A protein surface that sets arginines beside exposed hydrophobic side chains poses a mixed chemical problem: a binder must cover the nonpolar patches without stranding the neighbouring charges. The ribonuclease P protein component from Betaproteobacteria presented such a surface to an antibody Fv. No molecule described here was made or assayed, and all structures and binding effects are computational predictions.

Target sequence: MDVLNPENLDFSFPDKRRLHAAAEFSQVFAARRVLRGSFFNLHYLAVRPTALPAGIGARIGLVVAKKLARRAVQRNLLKRLAREAFRHAHGGLPPYDLVLRLSRPVAGSLQAETRHAWRADIDQLLGRLAGLAQRQGQN

Starting Fv: VH: QVQLQESGPGLVKPSQTLSLTCTVSAYSISDGDFWNWIRQHPGKGLEWIGYILFVGITNYNPSLKSRVTISRDTSKNQFSLKLSSVTAADTAVYYCARIDVGSRNESWGQGTTLTVSS VL: DIQMTQSPSSLSASVGDRVTITCRASQNIGDYLAWYQQKPGKVPKPLIYSASNLYSGVPSRFSGSGSGTDFTLTISSLQPEDVATYFCHQDYLGTETFGAGTKLELK

Modelled complex:
Amino acid sequence: MDVLNPENLDFSFPDKRRLHAAAEFSQVFAARRVLRGSFFNLHYLAVRPTALPAGIGARIGLVVAKKLARRAVQRNLLKRLAREAFRHAHGGLPPYDLVLRLSRPVAGSLQAETRHAWRADIDQLLGRLAGLAQRQGQN
Amino acid sequence: QVQLQESGPGLVKPSQTLSLTCTVSAYSISDGDFWNWIRQHPGKGLEWIGYILFVGITNYNPSLKSRVTISRDTSKNQFSLKLSSVTAADTAVYYCARIDVGSRNESWGQGTTLTVSS
Amino acid sequence: DIQMTQSPSSLSASVGDRVTITCRASQNIGDYLAWYQQKPGKVPKPLIYSASNLYSGVPSRFSGSGSGTDFTLTISSLQPEDVATYFCHQDYLGTETFGAGTKLELK
Repeated sequence: MDVLNPENLDFSFPDKRRLHAAAEFSQVFAARRVLRGSFFNLHYLAVRPTALPAGIGARIGLVVAKKLARRAVQRNLLKRLAREAFRHAHGGLPPYDLVLRLSRPVAGSLQAETRHAWRADIDQLLGRLAGLAQRQGQN
Repeated sequence: QVQLQESGPGLVKPSQTLSLTCTVSAYSISDGDFWNWIRQHPGKGLEWIGYILFVGITNYNPSLKSRVTISRDTSKNQFSLKLSSVTAADTAVYYCARIDVGSRNESWGQGTTLTVSS
Repeated sequence: DIQMTQSPSSLSASVGDRVTITCRASQNIGDYLAWYQQKPGKVPKPLIYSASNLYSGVPSRFSGSGSGTDFTLTISSLQPEDVATYFCHQDYLGTETFGAGTKLELK
């Protein structure tokens, strides 16, 4: 009963800090919690149903639909920006499962201003997530 | 304007499989969102049956899971419900519904009545 | 499996009354609680999400409160058009449960 559509999922982050299985992506979406950005939405799951080894911290998956980023160079750039932003922010992130999803069509050109705007949007979403977790006192 | 329309027989005999289809217009079911089946028994409340995500992953009400299959045909922009081994207890109005991932927009079909009777 | 216990099952109230409907979850669901309104012969309409946030177009006389296991929908001043059945709904961790509903009628 595999109902995955692999065109919409990206398993290209190779380490223990990425989401691996379709079920993990499903659980993040099913949490119905999202921070909306200008180009991306950051979905998050605060409480994992399956415990992970200590020290794993936050994990991330990426969803970039071909309809929204039709050229492979665009999708590869988005993957690199997401990986770099996540690595930089990781120590400040709560131990949540995350899905970063492209929510708008990308421009045809890969100008530096466009790349900076995408990166800034990812950074502000990760920063807002960190801020939400620091409001805790309920855990 | 996303529109959803349920279709199916209206009458099903006990022990048969109920089969309903939701046809979606103005939005591709593979581009986003949760594609749900929900039912309402006569004079009673709402019961969530399950959904299929835009990526094709399904999730079902645990009390119905052994009898439920939700599937899709993206070429026809449709998703479908099969409920096996029906009894009179499965008589209800069946709704299909789109729930936007994260934005809280919802679109519901008008519902279709399905009666299980000999 | 998360159970939602909604009370009362029915109530009658006069125009202008403050109406309170409660819902209790069988486990901590955080703020994963929504409220729906269903008028006779109509499809359900969402009112409140995340326990306390109004959907666009919902009158300000509706409010929601609570977190964890105990939740409340309040109508501050009942209007004739508020005659409906109200459902709470949880969507914690990918499964969903509706409460049994509260039928609200005018006296």

Numbering is sequential along each chain, rather than by an antibody scheme. Binder residues carry the prefix VH or VL, and unprefixed residues belong to the target. Each design was compared with the template, the best sequence at that point, beginning with the starting Fv.

## Design 1

The first design combined VH D31→F/L53→A/I57→T/R104→K. In CDR-H1, VH D31 had formed a salt bridge with K67 and a backbone hydrogen bond to R101. In CDR-H2, VH L53 had rested against S26 and F29, and VH I57 against A22, while VH R104 in CDR-H3 only grazed R32.

The combination was predicted to be deleterious, and the template was retained. No reliable binding geometry emerged. Removing a charge pair while trimming hydrophobic side chains may have contributed, but the individual effects could not be separated.

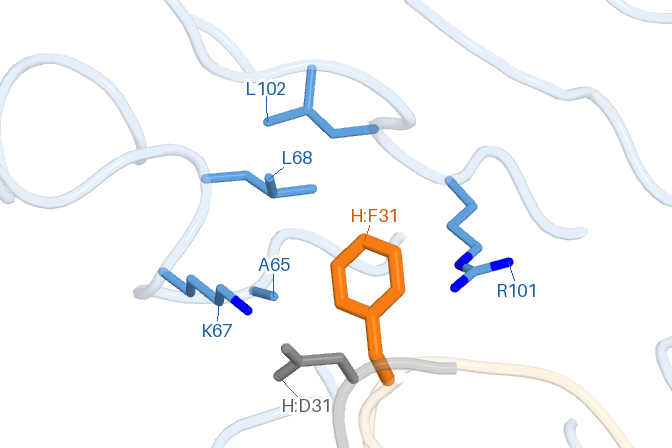
VH D31→F is overlaid on the template pose near K67 and R101, with the old side chain gray, the new one orange and target residues blue. Each close-up shows one of several predicted models, with close polar atoms joined by dashes; the text follows the consensus of the predictions, so the two can differ.

## Design 2

VH L53→N was introduced alone, replacing the leucine that lay against the helical residues S26 and F29.

Predicted affinity increased greatly, and this design became the template. The asparagine barely reached F29, but the Fv shifted: VH F54 met H43, VH V55 met V3, and VH I99 formed a backbone hydrogen bond to R32. The VH D31 salt bridge to K67 was lost, as were the contacts of VH F34 with F29 and VH I57 with A22. The benefit probably came from the repositioning rather than from direct asparagine contacts.

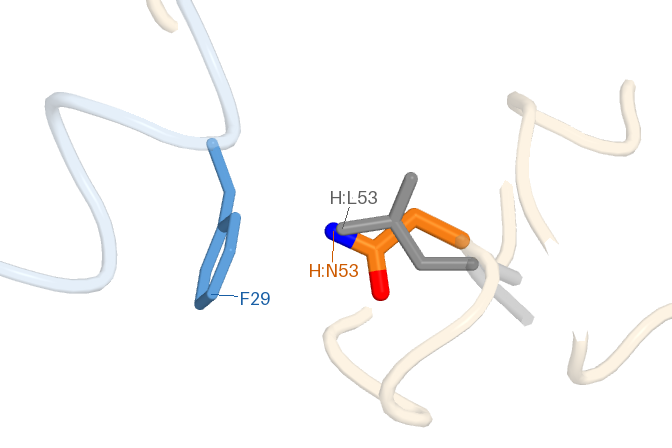
VH L53→N is shown beside F29, with the previous binder overlaid on the new pose.

## Design 3

VH F34→M altered a CDR-H1 residue whose ring lay against A30 and R32.

The result was a large predicted loss, and the mutation was discarded. The complex could not be modelled with confidence. Methionine is hydrophobic but flexible, so hydrophobicity alone seemed insufficient where a flat, rigid ring had been.

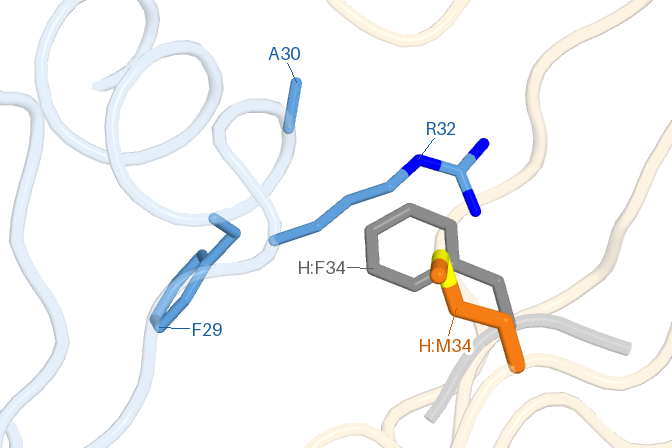
VH F34→M is overlaid on the template pose near F29, A30 and R32.

## Design 4

VH I57→M changed a CDR-H2 side chain that now contacted M1, L4 and S26.

This mutation was predicted to be beneficial and was carried forward. Methionine lay along the helix at A22, F25, S26 and F29. VH F34 regained F29 and VH S30 hydrogen-bonded to K67, although VH V55 left V3 and VL D91 lost a backbone hydrogen bond to R32. The longer, unbranched side chain plausibly followed the helical surface more closely.

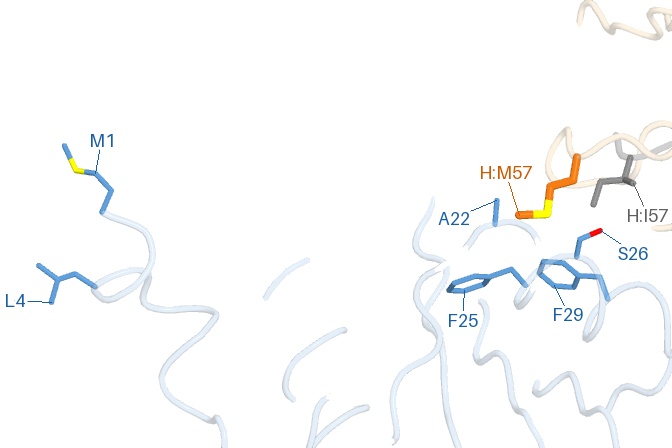
VH I57→M is shown with M1, L4, A22, F25, S26 and F29.

## Design 5

VH V55→I/S103→N was combined with VL Y32→D/D91→H. VH V55 had touched F29, whereas VH S103 had no persistent partner. In CDR-L1, VL Y32 had covered A31 and R33, hydrogen-bonding to the A31 backbone and to R33. In CDR-L3, VL D91 had lain against R32 in a salt bridge.

Predicted affinity decreased sharply, leaving the template unchanged. In a shifted pose, VH I55 touched L4 and F29, VH N103 bonded to the R32 backbone, VL D32 paired with R33, and VL H91 bonded to the A30 backbone. However, VH F54 left H43 and VH M57 left F25. The new polar interactions apparently did not offset the lost packing and R32 salt bridge, though no single mutation could be blamed.

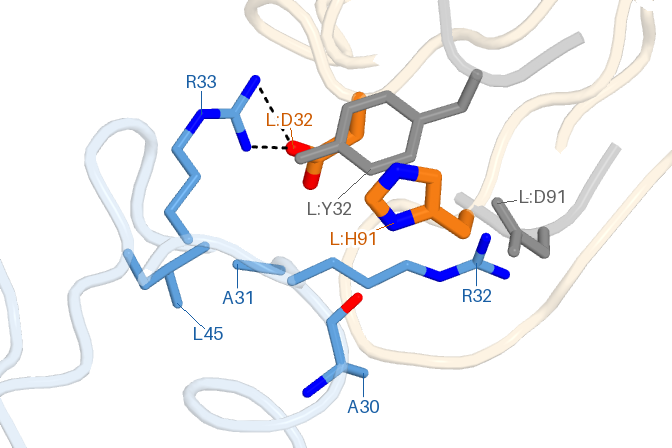
VL D91→H/Y32→D is shown with A30, A31, R32, R33 and L45.

## Design 6

VH F34→Q placed an amide where the ring contacted F29, A30 and R32.

The substitution was predicted to be strongly deleterious and was not kept. As with methionine, no dependable pose was obtained. Both a polar and a nonpolar flexible replacement had now fared poorly, suggesting that the ring's shape mattered.

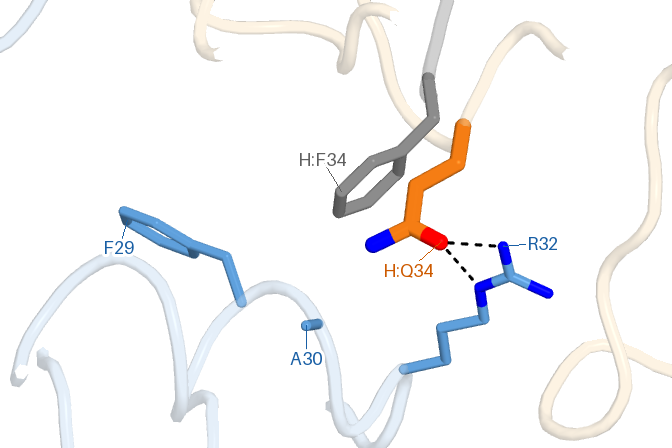
VH F34→Q is shown near F29, A30 and R32.

## Design 7

VL D91→T replaced the aspartate that contacted and ion-paired with R32.

A predicted loss followed, so the template stood. Threonine still touched R32, but without a salt bridge. VL L93 left A30, while VH V55 and VH M57 reached L4. The small neutral side chain probably gave up the charge attraction without adding enough surface to compensate.

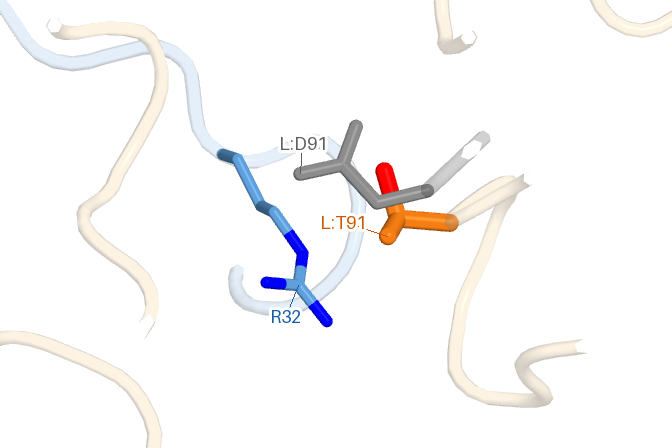
VL D91→T is shown beside R32.

## Design 8

VL Y32→G removed the side chain of a residue that packed against and hydrogen-bonded to both A31 and R33.

Predicted affinity fell steeply, and tyrosine was retained. Glycine made no lasting target contact, and the only addition was VH M57 against L4. The position evidently contributed substantially, although this mutation could not distinguish the ring's role from that of the hydroxyl.

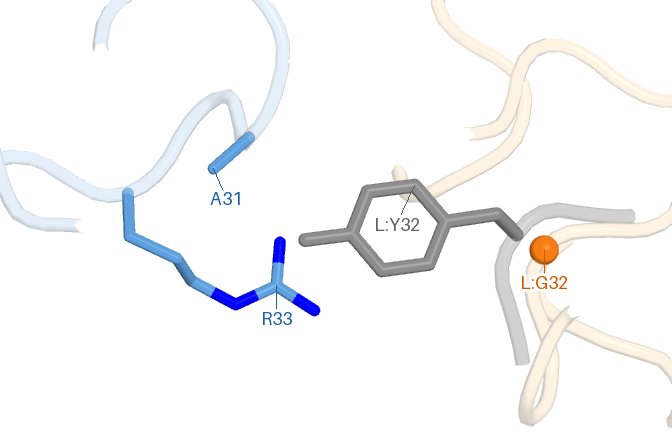
VL Y32→G is shown with A31 and R33.

## Design 9

VH G102→L/R104→Q was combined with VL G30→S/D91→Y. Of the original residues, only VL D91 had engaged the target consistently, through packing and a salt bridge with R32.

The set produced a predicted gain and became the template. VH L102 reached V34 and VL Y91 lay against R32, while VH Q104 and VL S30 made no stable contacts. Hydrogen bonds appeared from VH N59 to S26 and VH S103 to R32, although the VH I99 backbone bond to R32 disappeared. Added packing may explain the gain, since tyrosine offers arginine a broader face than threonine. No mutation was isolated, but the VL D91 salt bridge was dispensable in this combination.

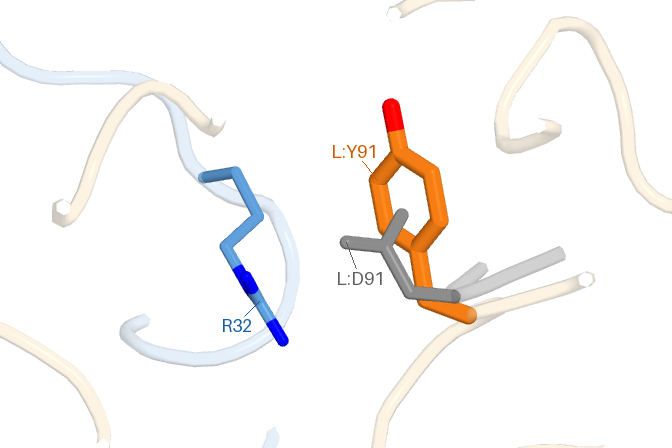
VL D91→Y is shown beside R32.

## Design 10

The mutations were VH S28→I/S30→D/F34→G/S103→K. VH S28 had brushed K67, and VH S30 had hydrogen-bonded to it. VH F34 had contacted F29 and R32, and VH S103 had hydrogen-bonded to R32.

The predicted loss was large, and none was adopted. VH D30 formed a salt bridge with K67, but the other new residues made no persistent contacts. The hydrogen bonds from VH D31 to R101 and VL Y32 to A31 also vanished. Removal of the VH F34 ring was a plausible contributor, given the earlier single mutations, but was not isolated here.

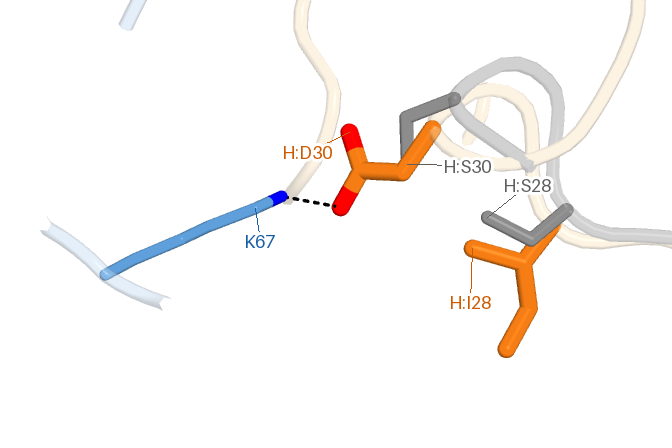
VH S28→I/S30→D is shown near K67.

## Design 11

VH S103→E replaced the CDR-H3 serine that hydrogen-bonded to R32.

This was predicted to be deleterious, and serine remained. Glutamate paired with R36 in a shifted pose, and neighbouring CDR-H3 residues packed against R32 and R36. Meanwhile, VH F34 left R32, and VL Y32 and VL L93 lost interactions with A31. The new charge pair may not have repaid the disturbance to the existing interface.

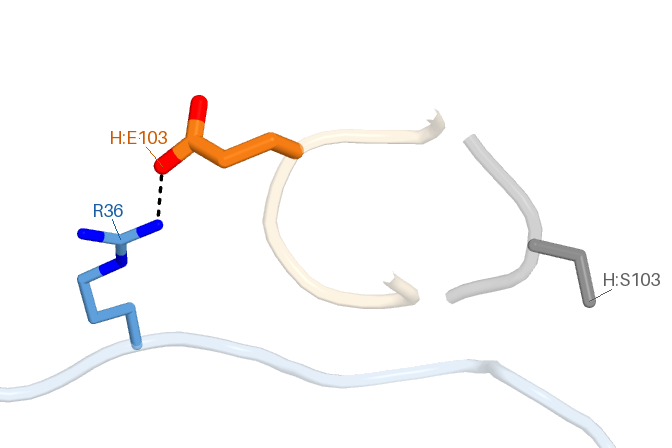
VH S103→E is shown with R36, with the previous binder overlaid on the new pose.

## Design 12

VH D33→Y changed a CDR-H1 residue with no sustained target contact.

Predicted affinity decreased, and the template was kept. Tyrosine did not engage the target either. VH L102 moved from V34 to R32 and R33, VH V101 met R32, and VH S103 lost its hydrogen bond. The effect was presumably indirect, perhaps through the arrangement of CDR-H3.

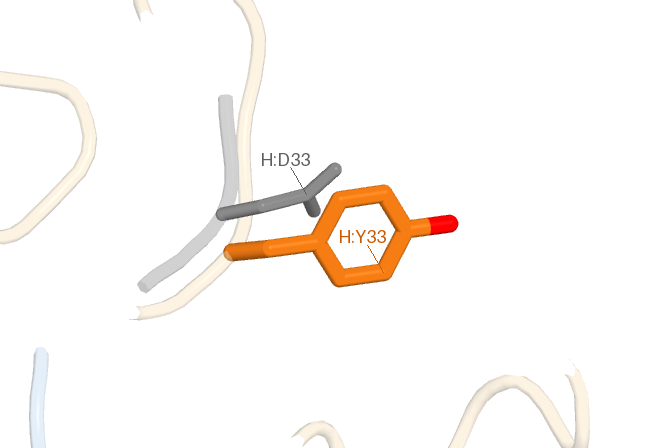
VH D33→Y is shown, with no target residue close enough to draw.

## Design 13

VH W35→L reduced another CDR-H1 side chain that lacked a steady target partner.

The mutation was predicted to be beneficial and entered the template. Leucine also stayed clear of the target, but the pose shifted. VH D31 formed a salt bridge with R101, and VH I99 and VH V101 packed against R32. VH F34 left R32, and the hydrogen bonds to K67 and S26 were lost. Altered packing within the Fv may have repositioned the loops, although the contacts alone did not establish a cause.

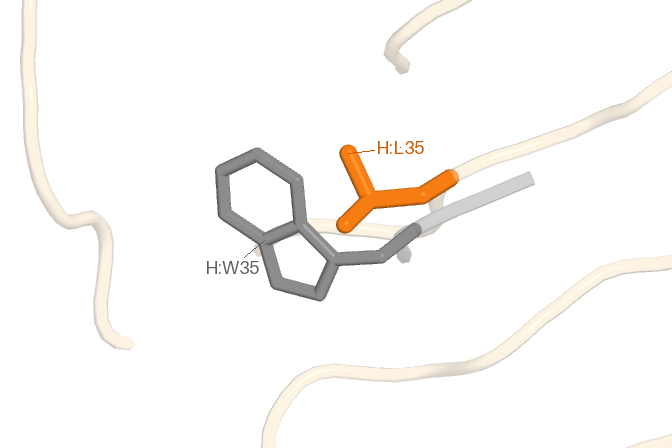
VH W35→L is shown, with no target residue within drawing range.

## Design 14

VL Y32→F removed the hydroxyl from a tyrosine that now contacted A31, R33 and L45 and hydrogen-bonded to the A46 backbone.

The change was predicted to be neutral, and the template was retained. Phenylalanine kept A31 and L45 but lost R33 and the hydrogen bond. VL S30 and VL Y92 also lost interactions with V47, and VH V55 with R101. Set against the glycine result in an earlier pose, this suggested that the ring mattered more than its hydroxyl.

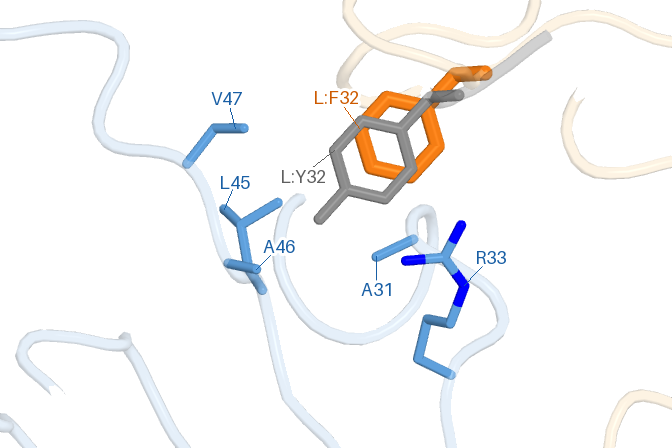
VL Y32→F is shown with A31, R33, L45, A46 and V47.

## Final design and site preferences

Design 13 was the best overall, with a confidently modelled interface and a large predicted gain over the starting Fv. It carried VH W35→L/L53→N/I57→M/G102→L/R104→Q and VL G30→S/D91→Y.

Final Fv: VH: QVQLQESGPGLVKPSQTLSLTCTVSAYSISDGDFLNWIRQHPGKGLEWIGYINFVGMTNYNPSLKSRVTISRDTSKNQFSLKLSSVTAADTAVYYCARIDVLSQNESWGQGTTLTVSS VL: DIQMTQSPSSLSASVGDRVTITCRASQNISDYLAWYQQKPGKVPKPLIYSASNLYSGVPSRFSGSGSGTDFTLTISSLQPEDVATYFCHQYYLGTETFGAGTKLELK

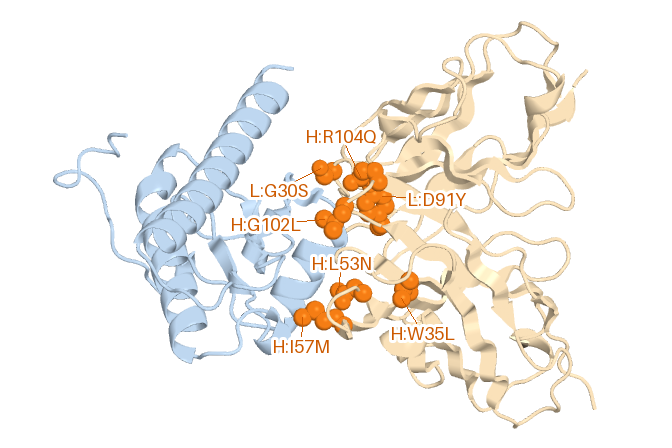
The final complex is shown with the target pale blue, the binder pale orange and side chains differing from the start as orange spheres.

The predictions favored close nonpolar packing along the target helix: phenylalanine at VH 34 against F29 and A30, and methionine at VH 57 against A22, S26 and F29, with VH F54 and VH V55 alongside. An aromatic ring was favored at VL 32, over A31 and L45. Asparagine at VH 53 and leucine at VH 35 appeared to help indirectly, through the pose.

The final model met the arginines with both surface and charge. VH I99, VH V101 and VL Y91 flanked R32, and VH L102 covered V34 and R36. Salt bridges joined VL E96 to R32, VL D31 to R33 and VH D31 to R101, although their individual contributions were not tested.

The predictions disfavored removing the ring at VH 34 or VL 32, and placing threonine at VL 91, tyrosine at VH 33 or glutamate at VH 103. Designs whose mutations introduced an acidic partner for R33, R36 or K67 all lost existing contacts and predicted affinity, so added charge was not favored at the expense of established packing.